# A minibinder at the surface of TFB5

A phenylalanine projects from the first helix of TFB5, a subunit of the general transcription and DNA repair factor IIH, and side chains from two helices of an 82-residue minibinder gather around it. In the starting design, the binder's N-terminal loop also pairs with a target strand. Every structure and change in binding described here is a computational prediction, with nothing measured.

Target sequence: MVSVLKGVPIECDPAMRQFLLYMSESSALGKKFILQDIDDTHVFVISELVNVLQERVGELVDQNAFFLTQK

Starting binder: PIIPLNNMGRSPRSRAGVFLEFLRDAEGPDSPNYRSLSRVFDLIDTDRAAGRRALRRFREATPAPSPAVAILADELERALNN

In silico complex, binder last:
């Protein structure tokens, strides 16, 4: 099967978008994973890496949100 | 379907913590940006005056930061001042 780049639209706040763009440009996941920058709150990410990104973001948000409710 | 990935509605300190780890993911743990801003982050809880001085020195040393680095520095400043 010939490889086809499939993308999934990701909704994110503008600050998160800048970090995702930075990670993609830096090949933090081994390659550029952003296919297209849609608008200030949306990017188009290759579907192969969406689950990896979701897991990492959820992990960090939970860690920082949970521990920081007291501070 | 649209998949949400955001850090909205959190305190500046909480947001900075998340973004600091993203910077580490992008630049690596030995990155000068990560090491400098990680130190500023730690000072939020221990010595905010020192944190503000360290952040000012970082900004002076980094006059043209990437948008991501600039955003993190701004969040750190908000956390240091609140």
């Amino acid at each position: 099967m010939v490889s086809v780049l499939k993308g999934v639209p990701i909704e994110c706040d503008p600050a998160m978008r800048q970090f995702l763009l930075y990670m993609s440009e830096s090949s933090a996941l081994g390659k550029k994973f952003i296919l297209q920058d849609i608008d200030d709150t949306h990017v188009f990410v290759i579907s192969e890496l969406v689950n990896v990104l979701q897991e990492r973001v959820g992990e960090l948000v939970d860690q920082n949100a949970f521990f920081l409710t007291q501070k | 379907p649209i998949i949400p990935l955001n850090n909205m509605g959190r305190s500046p300190r909480s947001r900075a913590g998340v973004f600091l780890e993203f910077l580490r993911d992008a630049e690596g743990p030995d990155s000068p940006n990560y090491r400098s801003l990680s130190r500023v982050f730690d000072l939020i809880d221990t010595d905010r005056a020192a944190g503000r001085r360290a952040l000012r020195r970082f900004r002076e040393a980094t006059p043209a930061p990437s948008p991501a680095v600039a955003i993190l520095a701004d969040e750190l400043e908000r956390a240091l001042n609140n």

Edits always refer to the binder. Each trial is made from and compared with the reference, the best design so far.

## Helix 1 and its surroundings

Trial 1, V18Y+E27M, is disfavored by the calculation. In helix 1, V18 sits against target L60, V61 and N64, while E27 hydrogen-bonds to target Y22. The variant has no reliable pose, but tyrosine may crowd the valine's site, and methionine is a poor substitute for a hydrogen-bonding carboxylate.

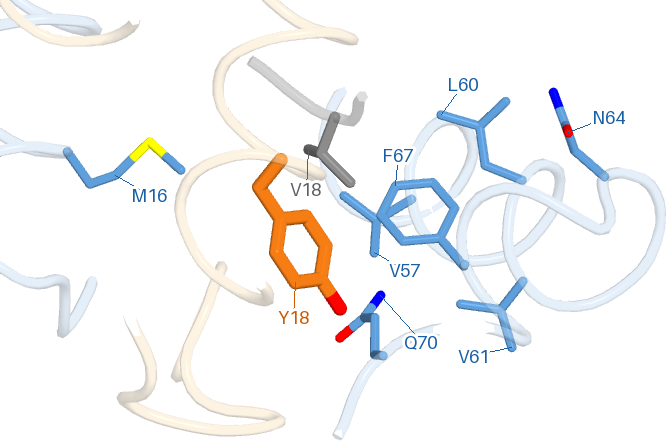
V18Y beside target L60, V61 and N64, with the old side chain gray, the new one orange and target residues blue. Each close-up shows one of several predicted models, with close polar atoms joined by dashes; the description keeps to bonds found in a majority of the models.

Trial 2 combines R13Y+D25Y+A68F and is predicted to be harmful. R13 has no steady partner, but D25 forms a salt bridge with target R56, and A68 in helix 4 rests on target F19 and Y22. The new complex is uncertain, leaving lost charge pairing and crowding as possible causes.

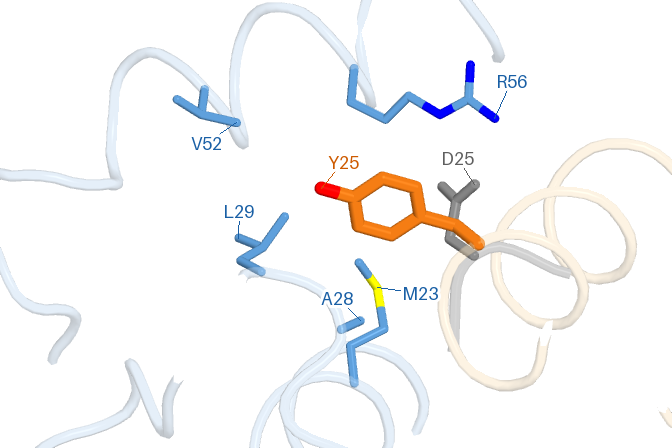
D25Y laid onto the reference pose, near target M23 and R56.

The calculation also disfavors trial 3, R13W+L23W. Both helix 1 positions are peripheral here, with L23 only grazing target F19 and Y22. The tryptophans cannot be placed with confidence, and the old contacts do not explain the result.

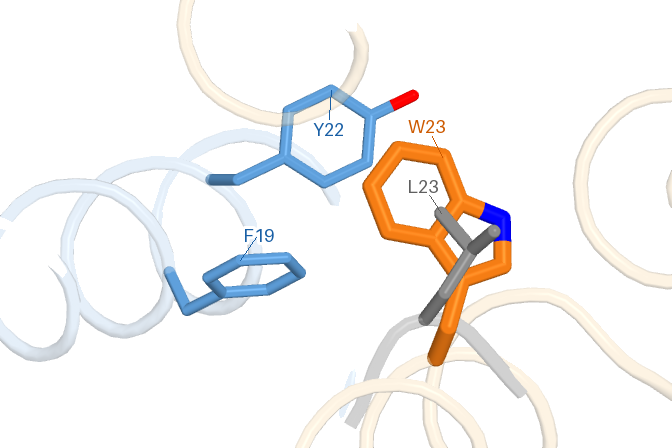
L23W laid onto the reference pose, beside target F19 and Y22.

Trial 4, M8G+F19Y, is strongly favored and becomes the reference. Loop residue M8 lies against target D13, whereas glycine only brushes target V61. Binder F19 touches target A15, M16 and F19, and tyrosine keeps only the aromatic partner. Binder N6 gains a hydrogen bond to the backbone of target D13. Glycine may let the loop settle into that bond, though neither edit is tested alone.

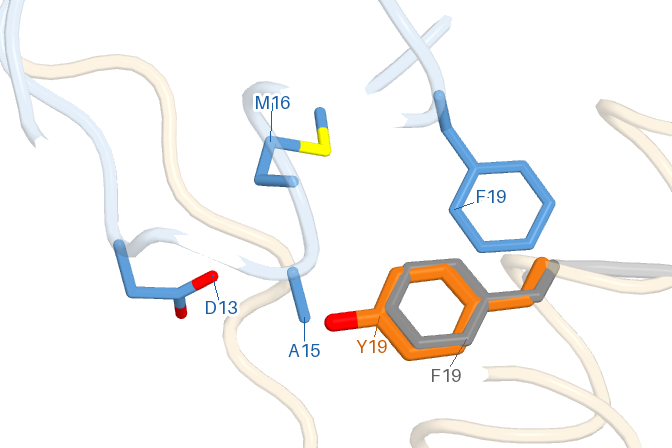
F19Y among target D13, A15, M16 and F19.

## Around the target's aromatic pair

In trial 5, F41W+A68K is predicted to be very harmful. F41 in helix 2 scarcely reaches target N64, while A68 lies against the rings of target F19 and Y22. No dependable pose emerges. A long, charged lysine plausibly suits that aromatic surface poorly, although the tryptophan could also disturb the binder's fold.

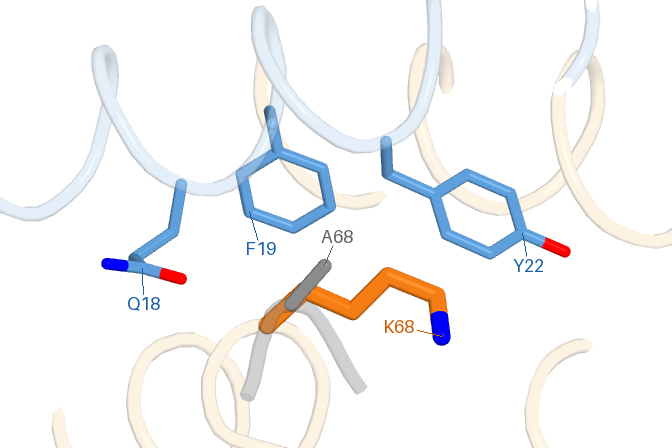
A68K beside target Q18, F19 and Y22.

Trial 6, R13W+G17S+L72K, is strongly disfavored. R13 has no stable target contact, G17 in helix 1 skims target N64, and L72 in helix 4 skims target F19. Such light contacts do not account for so large a loss, and the variant's position on the target is unresolved.

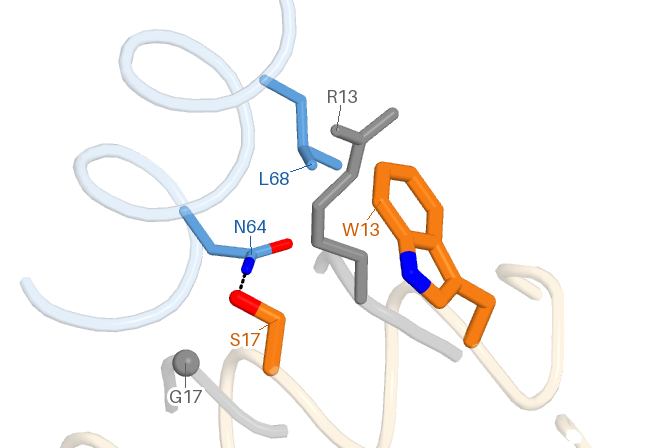
R13W+G17S near target N64 and L68.

Trial 7 introduces Y19A+E27K+S66D, which the calculation disfavors. Alanine still touches target F19, and both the new loop aspartate and binder L23 settle against target Y22. Lysine also reaches that tyrosine but lacks the hydrogen bond made by E27. Losing this bond, or the ring at binder position 19, may outweigh the added packing.

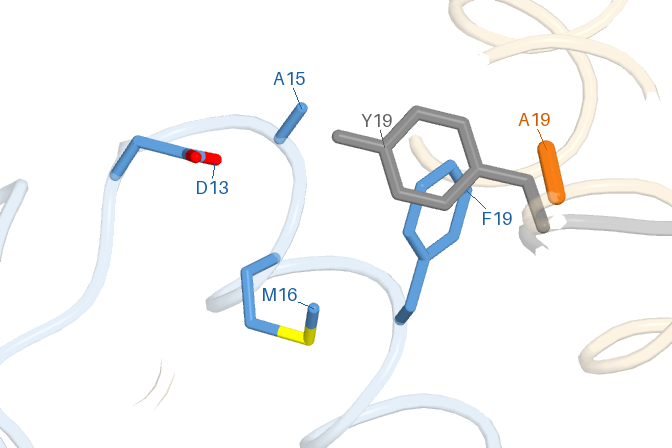
Y19A among target D13, A15, M16 and F19.

P67E+I71F, in trial 8, is predicted to do substantial harm. At the start of helix 4, glutamate keeps proline's contact with target Q18 and adds a hydrogen bond. I71 spans target A15, Q18 and F19, whereas phenylalanine shifts to P14 and A15. Binder Y19 gains a hydrogen bond to target D13 as binder N6 loses its own. The new polar contacts apparently fail to offset the rearrangement.

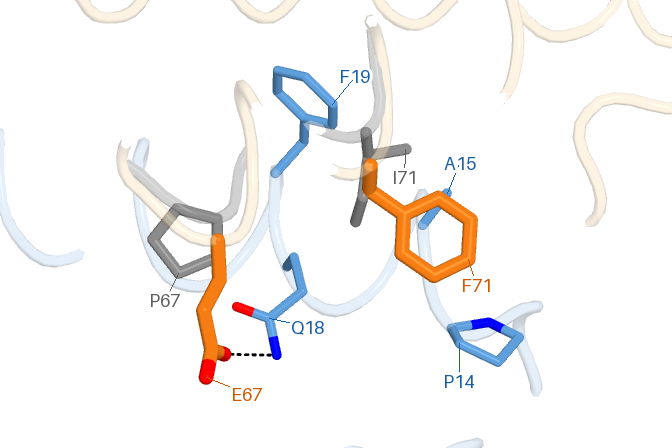
P67E+I71F beside target P14, A15, Q18 and F19.

## The strand edge and the hydrophobic center

Trial 9, I3V+F22L+L23V, is predicted to be helpful, and all three edits enter the reference. V3 preserves the loop's backbone hydrogen bonds to target P9 and E11 and adds contact with target V50. In helix 1, L22 keeps target M16, F19, M23 and L60 but gives up V57. Binder position 23 goes from grazing target Y22 to resting on target F19, and binder A26 now reaches target M23. Together, the smaller hydrophobic side chains may seat the binder more closely.

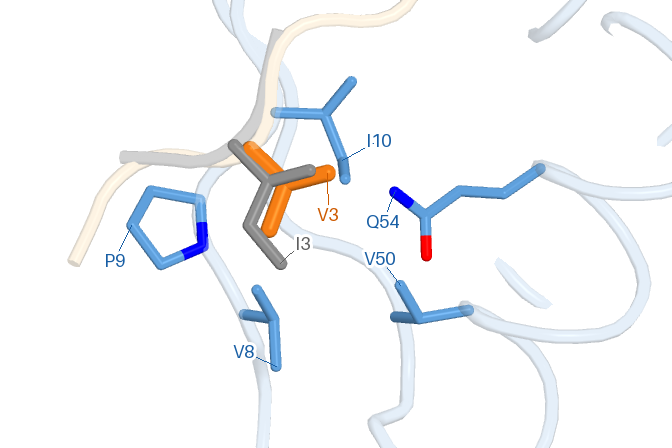
I3V among target V8, I10, V50 and Q54.

The calculation strongly disfavors trial 10, N6K+V18F+A26Y. In the reference, N6 touches target C12 and bonds to the backbone of target D13, V18 meets target L60, V61 and N64, and A26 fits against target Y22 and M23. Every replacement is larger, so crowding is plausible, but there is no trustworthy pose to confirm it.

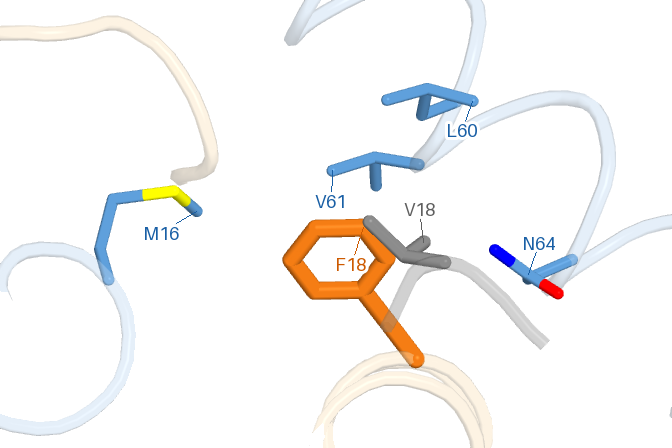
V18F near target M16, L60, V61 and N64.

Trial 11, R13L+Y19W+E21K, is predicted to be very harmful. Along helix 1, R13 now leans on target F67, Y19 on target F19, and E21 on target L60. The variant's contacts are uncertain. Tryptophan may be too broad for the center, and lysine may bring unwelcome positive charge toward target R56.

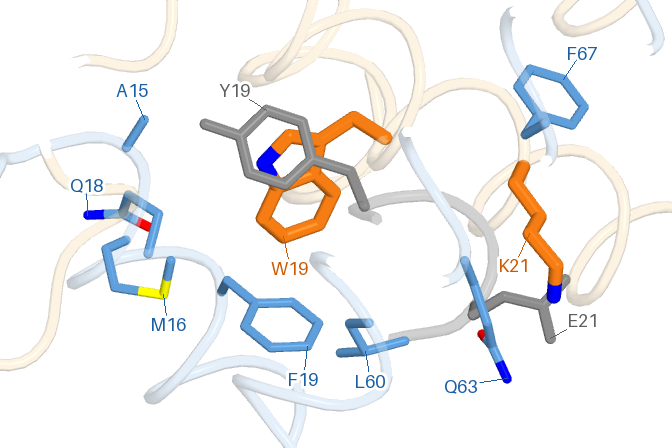
Y19W+E21K with target A15, M16, F19 and L60.

Trial 12 pairs R13F+I71F and is strongly disfavored. F13 keeps the arginine's contact with target F67 and adds L68, while F71 again trades target F19 for P14. Among other shifts, binder V18 loses target N64, and the backbone of binder A26 bonds to target S26. Both variants carrying I71F fare badly, which suggests that isoleucine fits better, although neither isolates it.

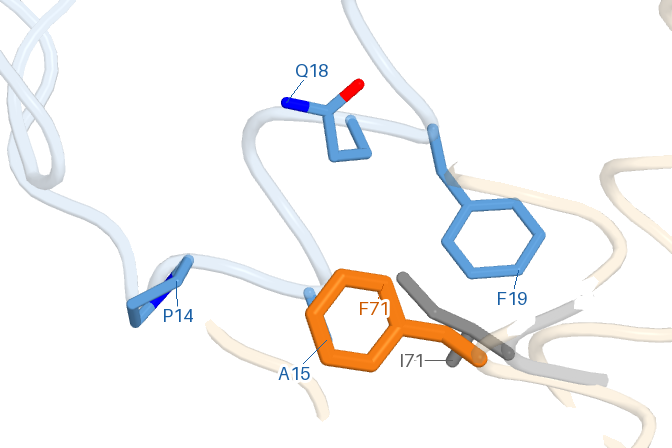
I71F beside target P14, A15, Q18 and F19.

## The rim of the site

In trial 13, the calculation strongly disfavors D25N+L72M. D25 pairs with target R56, whereas L72 makes only glancing contact with target F19. Asparagine keeps roughly the shape of aspartate without its charge, so a lost salt bridge is a reasonable explanation. The uncertain pose and the accompanying methionine leave it unproven.

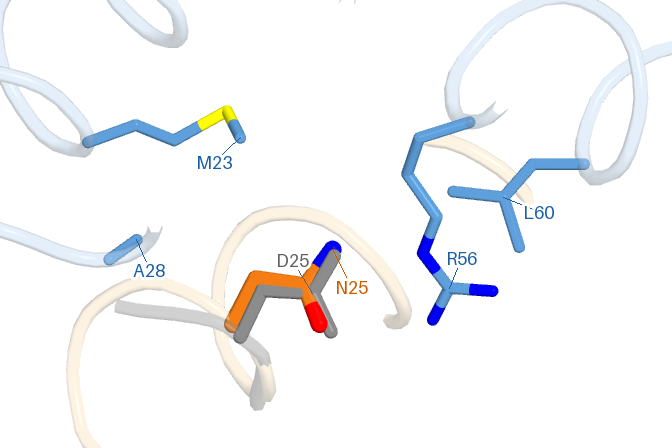
D25N laid onto the reference pose, near target M23, R56 and L60.

Trial 14, P1Y+E21I, is predicted to be highly harmful. The terminal tyrosine brushes target V8 and P9 just as proline does, and isoleucine retains target L60. Binder I2, G8 and R10 gain contacts with target H42, D13 and V61, respectively. However, binder S14 loses its hydrogen bond to the backbone of target N64, and binder A26 leaves target M23. This mixed exchange does not clearly explain the loss.

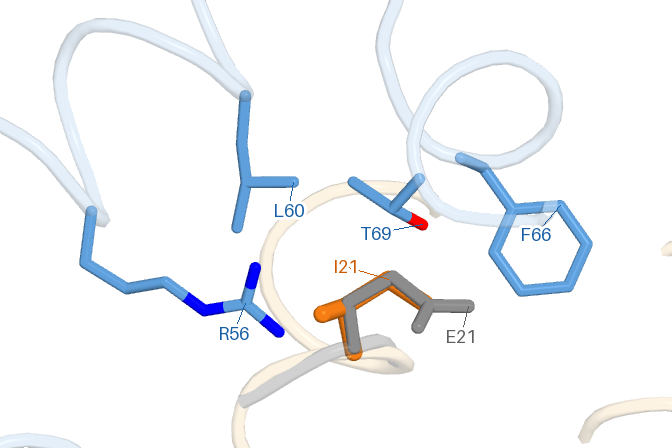
E21I near target R56 and L60.

S14A+S66A, in trial 15, is predicted to be harmless but brings no gain, so the reference stays. In helix 1, A14 exchanges serine's hydrogen bond to the backbone of target N64 for packing against target L68. In the loop before helix 4, A66 meets target Y22 more fully than serine does. These changes may be minor, or may cancel.

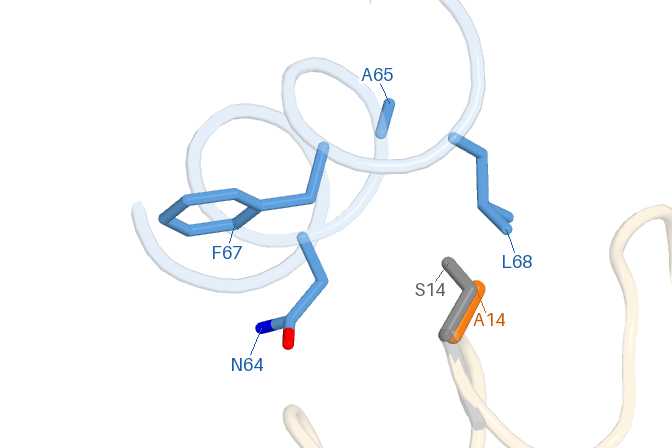
S14A beside target N64, A65, F67 and L68.

Trial 16, A26S+S66P, is favored by the calculation and becomes the reference. The new serine keeps target Y22, gives up target M23 and forms a backbone hydrogen bond to the target's own S26. Proline turns a glancing contact with target Y22 into packing, and binder R13 gains target L68. Proline may also stiffen the approach to helix 4, but the edits cannot be credited separately.

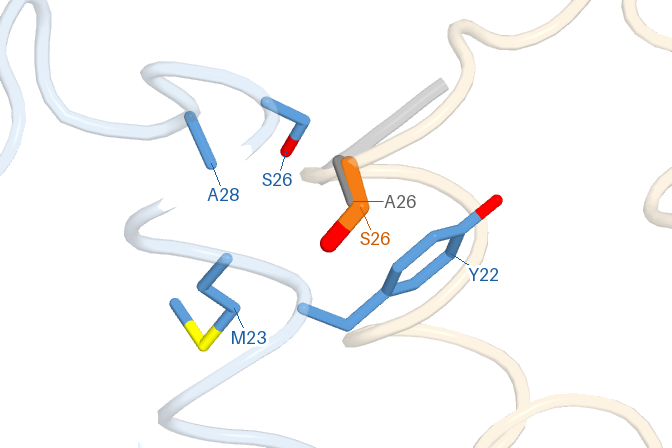
A26S among target Y22, M23, S26 and A28.

## Side chains against the target's helices

Trial 17, V23G+S26W, is strongly disfavored. Glycine removes the side chain that touches target F19 and tends to destabilize helices. Tryptophan replaces a small residue lying against target Y22 and S26. Either a looser helix 1 or crowding could be responsible, though the complex is too uncertain to tell.

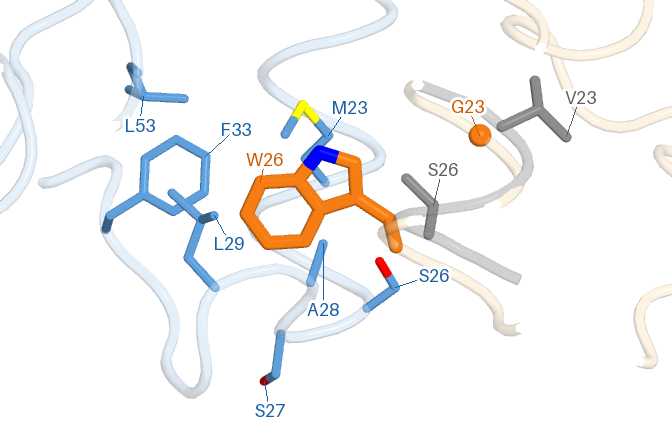
V23G+S26W laid onto the reference pose, near target M23, S26, A28 and L29.

For trial 18, R13L+A68N, the predicted harm is large. R13 lies along target F67 and L68, and A68 against target F19 and Y22. The variant finds no convincing pose. Asparagine may be too large for the alanine's site, as phenylalanine and lysine may be, but the loss of arginine could contribute.

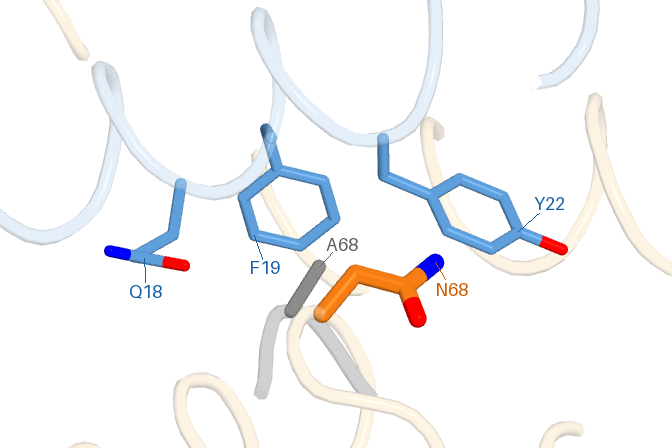
A68N beside target Q18, F19 and Y22.

Trial 19, L5F+A68V, is strongly disfavored by the calculation. In the N-terminal loop, phenylalanine keeps leucine's backbone pairing with target E11 and most of its packing, but exchanges target L20 for M16. V68 holds target Y22 and loses F19. Binder N6 also loses its bond to target D13, binder V23 leaves target F19, and binder P67 leaves target Q18. Added bulk at either site may push its neighbors out of register.

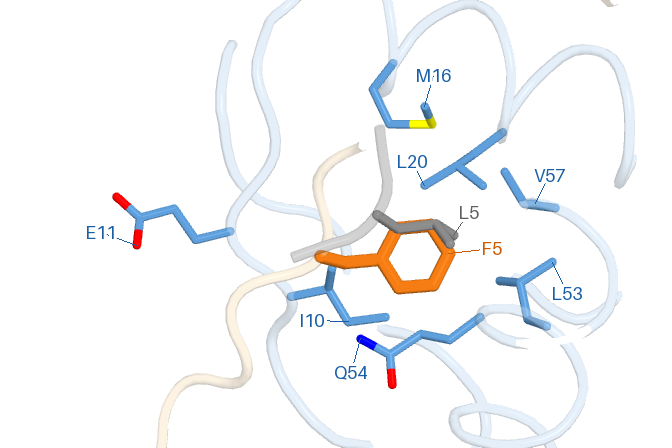
L5F among target I10, M16, L20, L53 and V57.

## The interface as a whole

The best design is the variant from trial 16, which carries I3V+M8G+F19Y+F22L+L23V+A26S+S66P. The calculation strongly favors it over the start and predicts its interface with confidence.

Final binder: PIVPLNNGGRSPRSRAGVYLELVRDSEGPDSPNYRSLSRVFDLIDTDRAAGRRALRRFREATPAPPPAVAILADELERALNN

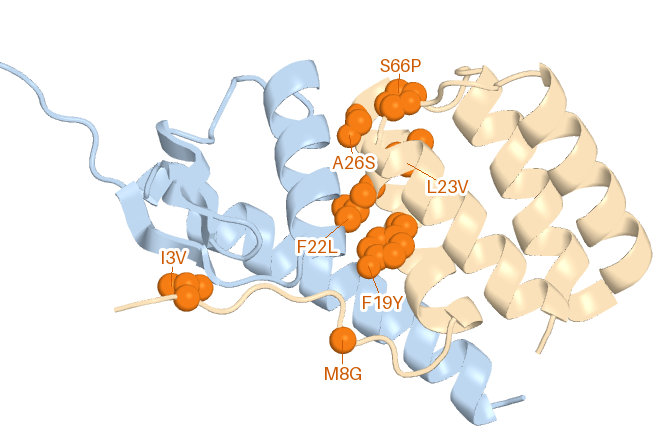
The final complex, with the target pale blue, the binder pale orange and side chains that differ from the start as orange spheres.

The predictions favor a binder that pairs with the target's strand and surrounds target F19 with closely fitted side chains. Because every trial combines edits, preferences at single positions remain inferences. In the binder's loop, aliphatic V3 and L5 cover target I10 while their backbones pair with the strand. N6 bonds to the backbone of target D13, with a flexible glycine nearby at binder position 8.

At the center, the favored binder has compact hydrophobic residues at 18, 22 and 23, tyrosine at 19, alanine at 68 and isoleucine at 71. At the rim, it offers acidic D25 to target R56, and surrounds target Y22 with hydrogen-bonding E27, a small residue at 26 and proline at 66.

The predictions argue against aromatic side chains at binder positions 5, 18, 26 and 71, anything larger than alanine at 68, and removal of the carboxylates at 21, 25 and 27. On this surface they favor close fit over added bulk.